Changes to a minibinder against an Acuticoccus antidote protein

The target is a putative addiction module antidote protein from Acuticoccus, or possibly one domain of it.

Target sequence: MTNKIDVSTLPEFDEADYLDSAEARAAYLSDAMQDGDPAEFRRALSQVARSLGMGEIAAEANVGRTSLYKSLGEQGDPKFSTVLRVMAAMGLGLSARPLDPAEMDPRQT

Starting binder, 83 residues: MSIAEMVKDIAEEAEELVNVMEELVREGKASEEAYEIMKKNLATMKTISEILANGDEEHPEKLLKIASRSQKAHRIYIKALLQ

Predicted complex (target, then binder):
Amino acid sequence: MTNKIDVSTLPEFDEADYLDSAEARAAYLSDAMQDGDPAEFRRALSQVARSLGMGEIAAEANVGRTSLYKSLGEQGDPKFSTVLRVMAAMGLGLSARPLDPAEMDPRQT
Amino acid sequence: MSIAEMVKDIAEEAEELVNVMEELVREGKASEEAYEIMKKNLATMKTISEILANGDEEHPEKLLKIASRSQKAHRIYIKALLQ
């Protein structure tokens, strides 16, 4: 419309709209791991857990619901064992691969 | 490069991905519903670009983050469909 656009009228972006299959969830998490930023990976893990149901993921991973919310929250620093249990609850595993030389760009951070 | 310019570039890339998505729908590889969501997100990115071009926004970095995360999700989703 004519005048100044009001930020409060913007539709909400929701990444979970694209996390509708195991393949999509795996691709999302794999991409977040390639960035090398632990905070972005934790956020990605939180988005996947939210898309599947935080309470259900907590139960399947055998962790407290409140503890999981805190671990995956903005200030969280989950133990790697927690990450592995949460990913297993999502039906996802981890693997390692050699980096390509291009991926070892020293300007990455 | 300014935040406004960054979001303009993001919206241009997003439009290219919507074109890719249209083709994937035509090929039966993607759902019409996902395509419609992606188009709505593109429209939002264009609106963010317009807001930033006006220069009045208090927190342009928050709008950049929204656009960037949405476009990243678009790229990842399409990449998964092409596999």

The site lies between target K4 and R43, on helices and loops that mix hydrophobic and charged side chains. All structures and binding effects here are computed, not measured. Each round changes binder positions in the parent, the best design so far.

Round 1 changes E to K at position 57, in a loop, and Y to L at position 77, on helix 3. The starting binder cannot be placed reliably, so its contacts are unknown. When binding is modelled, the variant binds less strongly than the parent. Its placement is also uncertain, leaving the loss unexplained.

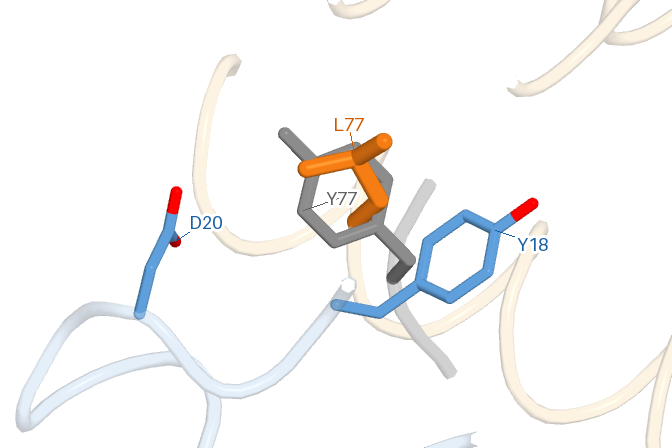
Y to L at position 77 with target Y18 and D20, the old side chain gray, the new orange and target residues blue. In every panel, a dashed line is a polar contact in that particular model; some don't hold up in repeat predictions, and the text doesn't count them.

Round 2 changes I to A at position 37 and T to G at 44, on helix 2, and R to A at 69, on helix 3, again without known contacts. Predicted affinity is lower than the parent's. No dependable structure explains why, and the starting design stays.

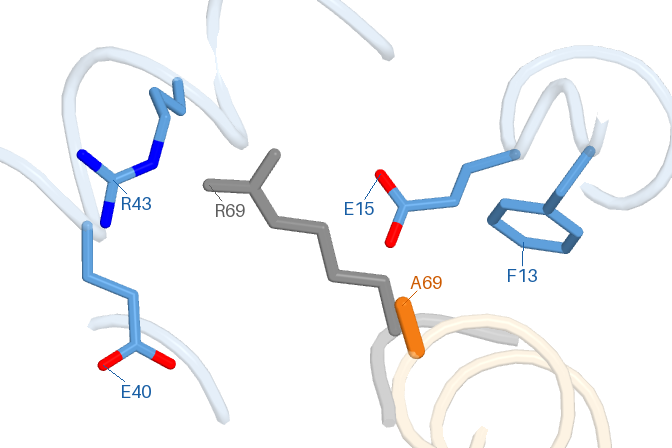
R to A at position 69 with target F13, E15, E40 and R43.

Round 3 changes N to D at position 41, on helix 2, and S to A at 70, on helix 3. Next to the parent, the variant is predicted to bind far better, and both changes carry forward. A defined interface appears: both new residues meet target F13, and binder D41 also hydrogen-bonds to target Y18. Aspartate may anchor the tyrosine while alanine offers the phenyl ring a nonpolar surface, though neither change is tested alone.

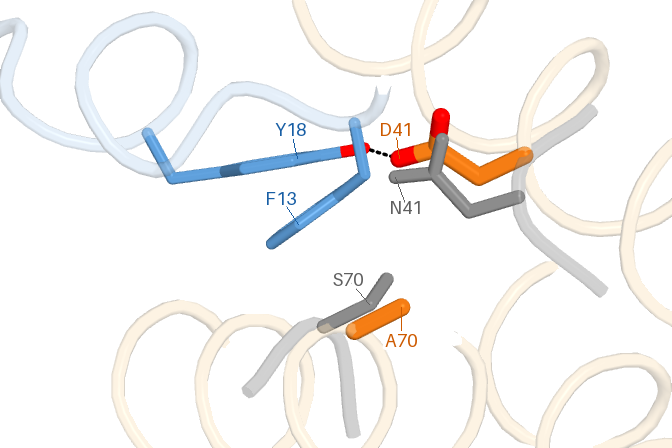
N to D at position 41 and S to A at 70 with target F13 and Y18.

Round 4 changes T to A at position 47, on helix 2, with A to I at 73 and A to L at 80, on helix 3. Binder T47 touches target I5 and L10, A73 meets target F13, and A80 grazes target E23, A24 and A27. In the prediction, the variant binds more strongly and becomes the parent. Binder A47 only brushes target L10, but I73 adds target E15, Y18 and Y28, and L80 closes on its neighbours. Binder R69 switches its salt bridge from target E15 to E40. The larger hydrophobic side chains plausibly fill space left by alanine.

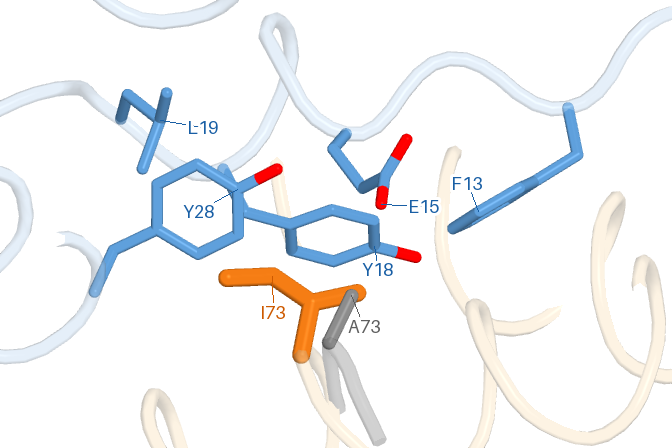
A to I at position 73 with target F13, E15, Y18 and Y28.

Round 5 changes I to Y at position 37, against target D17 and Y18, and A to Y at 70, against target F13. Computed affinity is lower, so the parent stays. Both tyrosines keep those contacts and position 37 adds a backbone hydrogen bond with target Y18, while binder K40 loses one to target E12. Crowding is possible, but the contacts give no clear cause.

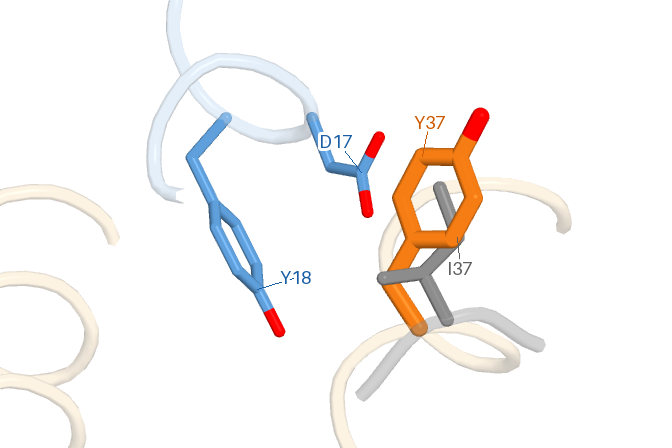
I to Y at position 37 with target D17 and Y18.

Round 6 changes I to N at position 66 and I to V at 73, both on helix 3. The first skims target F13, and the second touches target F13, E15, Y18 and Y28. The variant is expected to bind better than the parent and replaces it. Binder V73 releases target F13, which now meets binder N66, T44, M45 and I48. Trimming helix 3 may let that ring settle against helix 2, though the two changes cannot be separated.

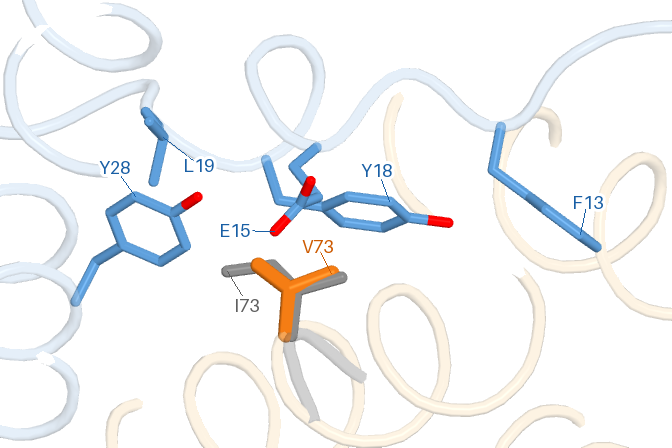
I to V at position 73 with target F13, E15, Y18 and Y28.

Round 7 changes R to P at position 69 and H to E at 74, on helix 3. Binder R69 pairs with target E40 beside target R43, and H74 hydrogen-bonds to target Y18. As modelled, the variant binds far less strongly than the parent and is dropped. It has no reliable placement. Proline probably disrupts the helix, and glutamate may be repelled by this acidic site.

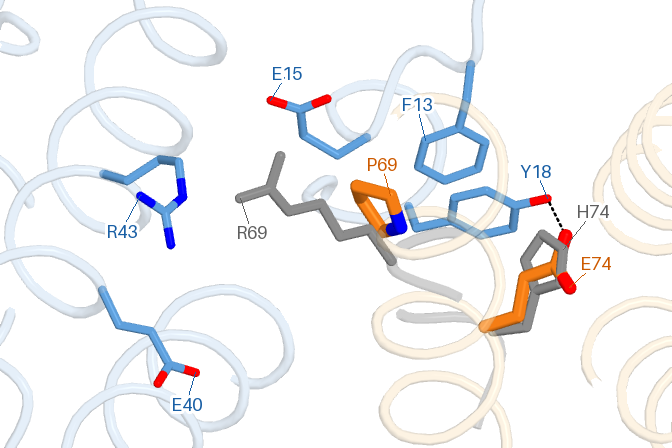
R to P at position 69 and H to E at 74 with target Y18, E40 and R43.

Round 8 changes I to L at position 51, on helix 2 against target I5 and V7, and N to Y at 66, against target F13. Predicted affinity falls, and the parent stays. Binder L51 makes no lasting contact. Binder Y66 reaches target L10, E12 and F13, but that last residue leaves binder T44, M45 and I48. The losses along helix 2 likely outweigh the gains.

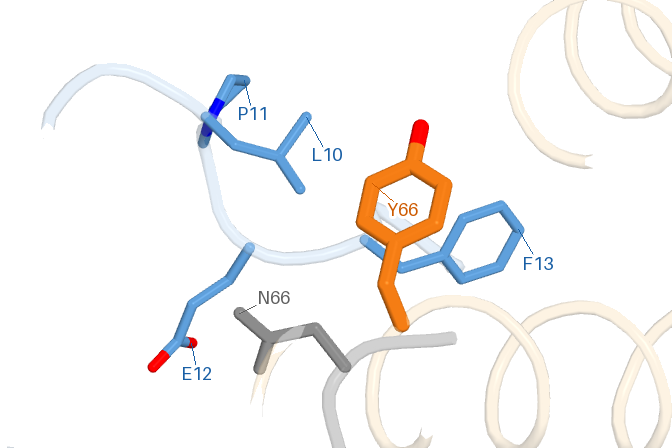
N to Y at position 66 with target L10, E12 and F13.

Round 9 changes D to E at position 41, R to G at 69 and Y to G at 77. The old residues bond to target Y18, E40 and D20, respectively. Next to the parent, the variant is predicted to bind far worse and is discarded. No trustworthy complex emerges. The glycines remove side chains and may loosen helix 3, while glutamate may overreach.

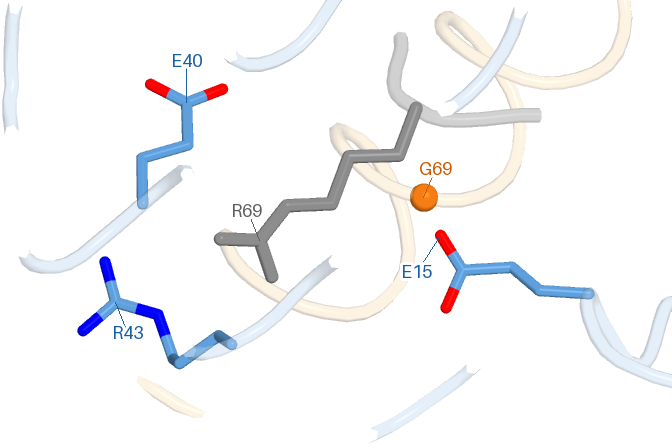
R to G at position 69 with target E15, E40 and R43.

Round 10 changes D to S at position 41, T to S at 44 and A to I at 67, on helix 3. All three old residues touch target F13, the alanine only faintly. Modelled binding is far weaker, so the parent stays. The binder shifts, both serines merely graze the target, and I67 finds no steady partner. Losing the hydrogen bond from position 41 to target Y18 probably contributes.

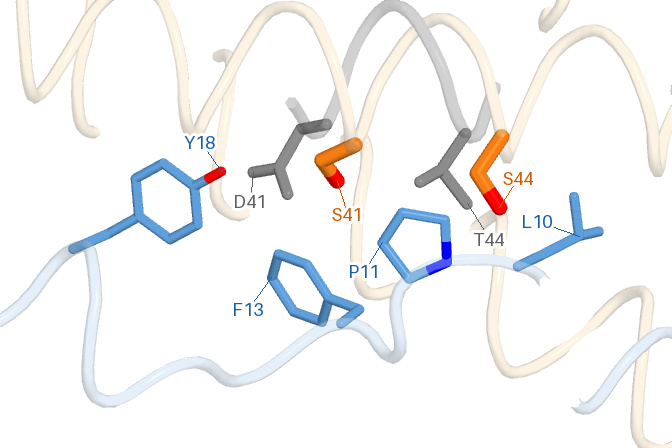
D to S at position 41 and T to S at 44 with target L10, P11, F13 and Y18.

Round 11 changes I to L at position 51, E to W at 57 and Y to W at 77. Binder I51 touches target I5 and V7, E57 skims target V7, and Y77 lies against target Y18 and D20. Computed affinity is lower, and the parent is kept. Binder L51 moves to target L10, W57 covers target I5 and V7, and W77 retains the hydrogen bond to target D20. Binder M38 loses its backbone hydrogen bond with target Y18, perhaps through crowding, but W77 gains one, so the cause is unclear.

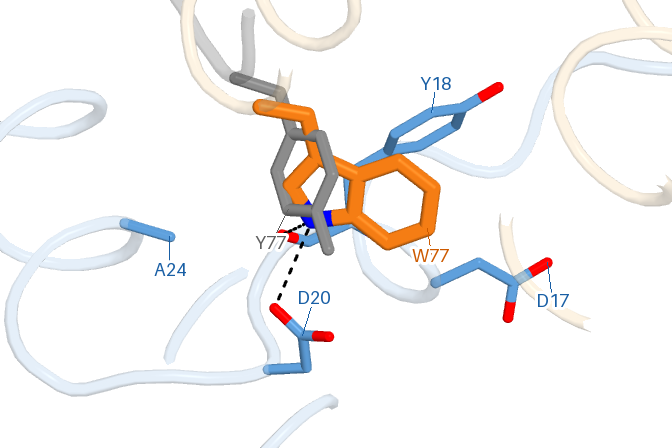
Y to W at position 77 with target D17, Y18, D20 and A24.

Round 12 changes A to T at position 34, just within reach of target Y18, and A to L at 47, against target L10. The variant is predicted to bind about as well as the parent, which stays. Binder T34 meets target Y18 more fully, and L47 keeps target L10. These helix 2 positions seem to accept extra bulk without benefit.

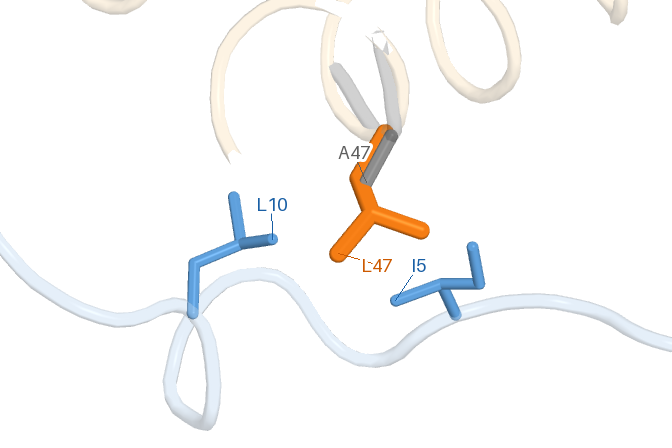
A to L at position 47 with target I5 and L10.

Round 13 changes D to W at position 41 and A to V at 70, both against target F13. In the model, the variant binds far less strongly than the parent and is set aside. Binder W41 touches target P11, E12 and F13 but makes no bond to Y18. Target F13 still meets position 70 but leaves binder T44, M45 and I48. The missing bond and added bulk are both plausible causes.

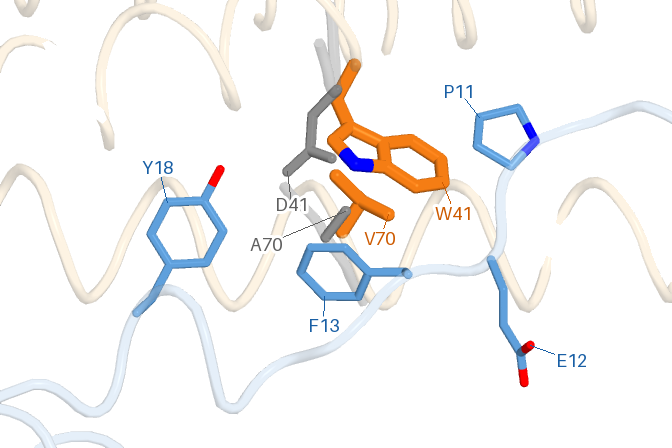
D to W at position 41 and A to V at 70 with target P11, E12, F13 and Y18.

Round 14 changes M to Q at position 45, against target F13, and R to L at 69, paired with target E40. Predicted affinity is about the same, and the parent stays. Binder Q45 loses steady contact, while L69 meets target F13 and E15. Binder K72 takes up the salt bridge to target E40, which may compensate.

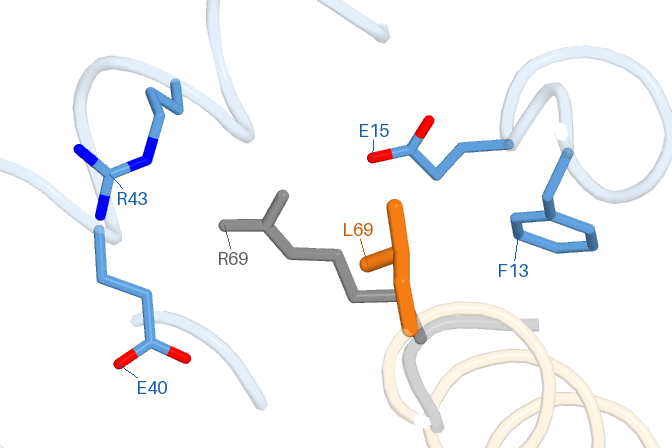
R to L at position 69 with target F13, E15, E40 and R43.

Round 15 changes E to Q at position 57, grazing target V7, and Y to M at 77, against target Y18 and D20. The variant is expected to bind worse than the parent and is dropped. Position 57 keeps its faint contact, and binder M77 keeps target Y18 but loses D20. Methionine cannot donate tyrosine's hydrogen bond, which is the likely cost.

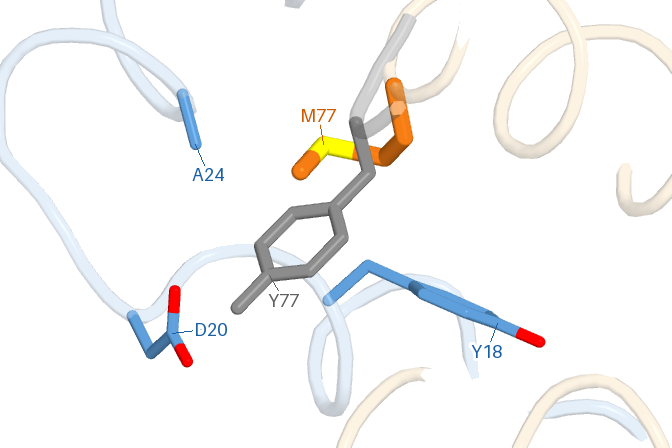
Y to M at position 77 with target Y18, D20 and A24.

Round 16 changes L to M at position 63, on helix 3 against target V7, and R to Y at 69, beside target E40 and R43. As computed, the variant binds about as strongly as the parent, which stays. Binder M63 keeps its contact, and Y69 lies against target E15, E40 and R43, hydrogen-bonding to E40. Less repulsion from target R43 may offset the lost salt bridge.

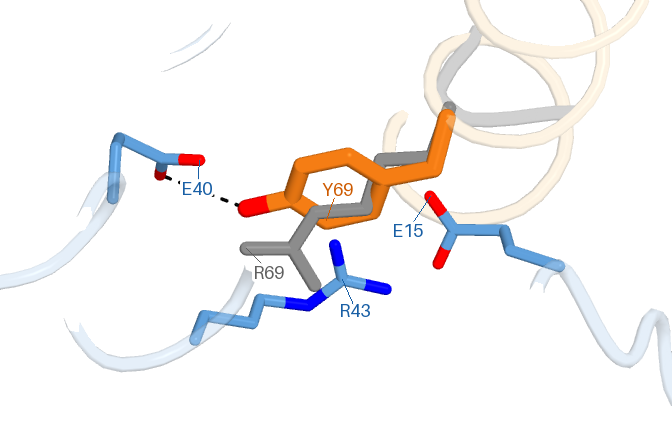
R to Y at position 69 with target E15, E40 and R43.

The best design is the round 6 variant, predicted to bind far better than the start through a confidently modelled interface. Its new residues are D41, A47, N66, A70, V73 and L80.

Final sequence: MSIAEMVKDIAEEAEELVNVMEELVREGKASEEAYEIMKKDLATMKAISEILANGDEEHPEKLLKNASRAQKVHRIYIKLLLQ

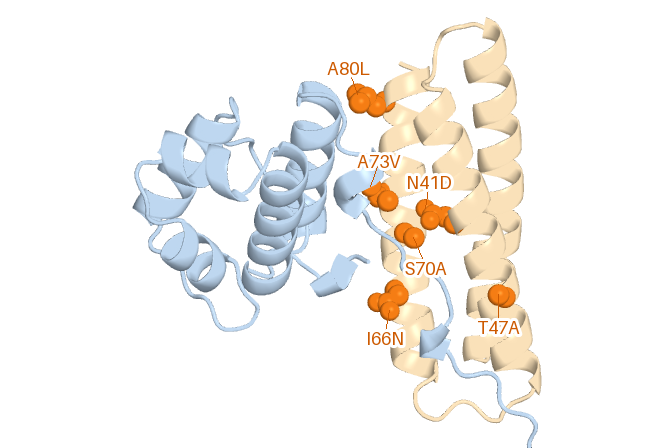
The final complex, with the target pale blue, the binder pale orange and side chains that differ from the start as orange spheres.

The predictions favor two helices fitted around target F13 and Y18. On the binder, that means aspartate at 41 and histidine at 74 to bond with target Y18, alanine at 70 with T44, M45, I48 and N66 around target F13, and tyrosine at 77 to reach target D20. Aliphatic side chains at 51, 73 and 80 extend the interface, and binder K72 and R69 pair with target D31 and E40. Positions 34, 45, 47, 63 and 69 tolerate some variety. Although changes are only tested in groups, the predictions argue against proline or glycine in these helices, replacing binder D41 or Y77, leucine at 51, and bulky residues at 66 or 70.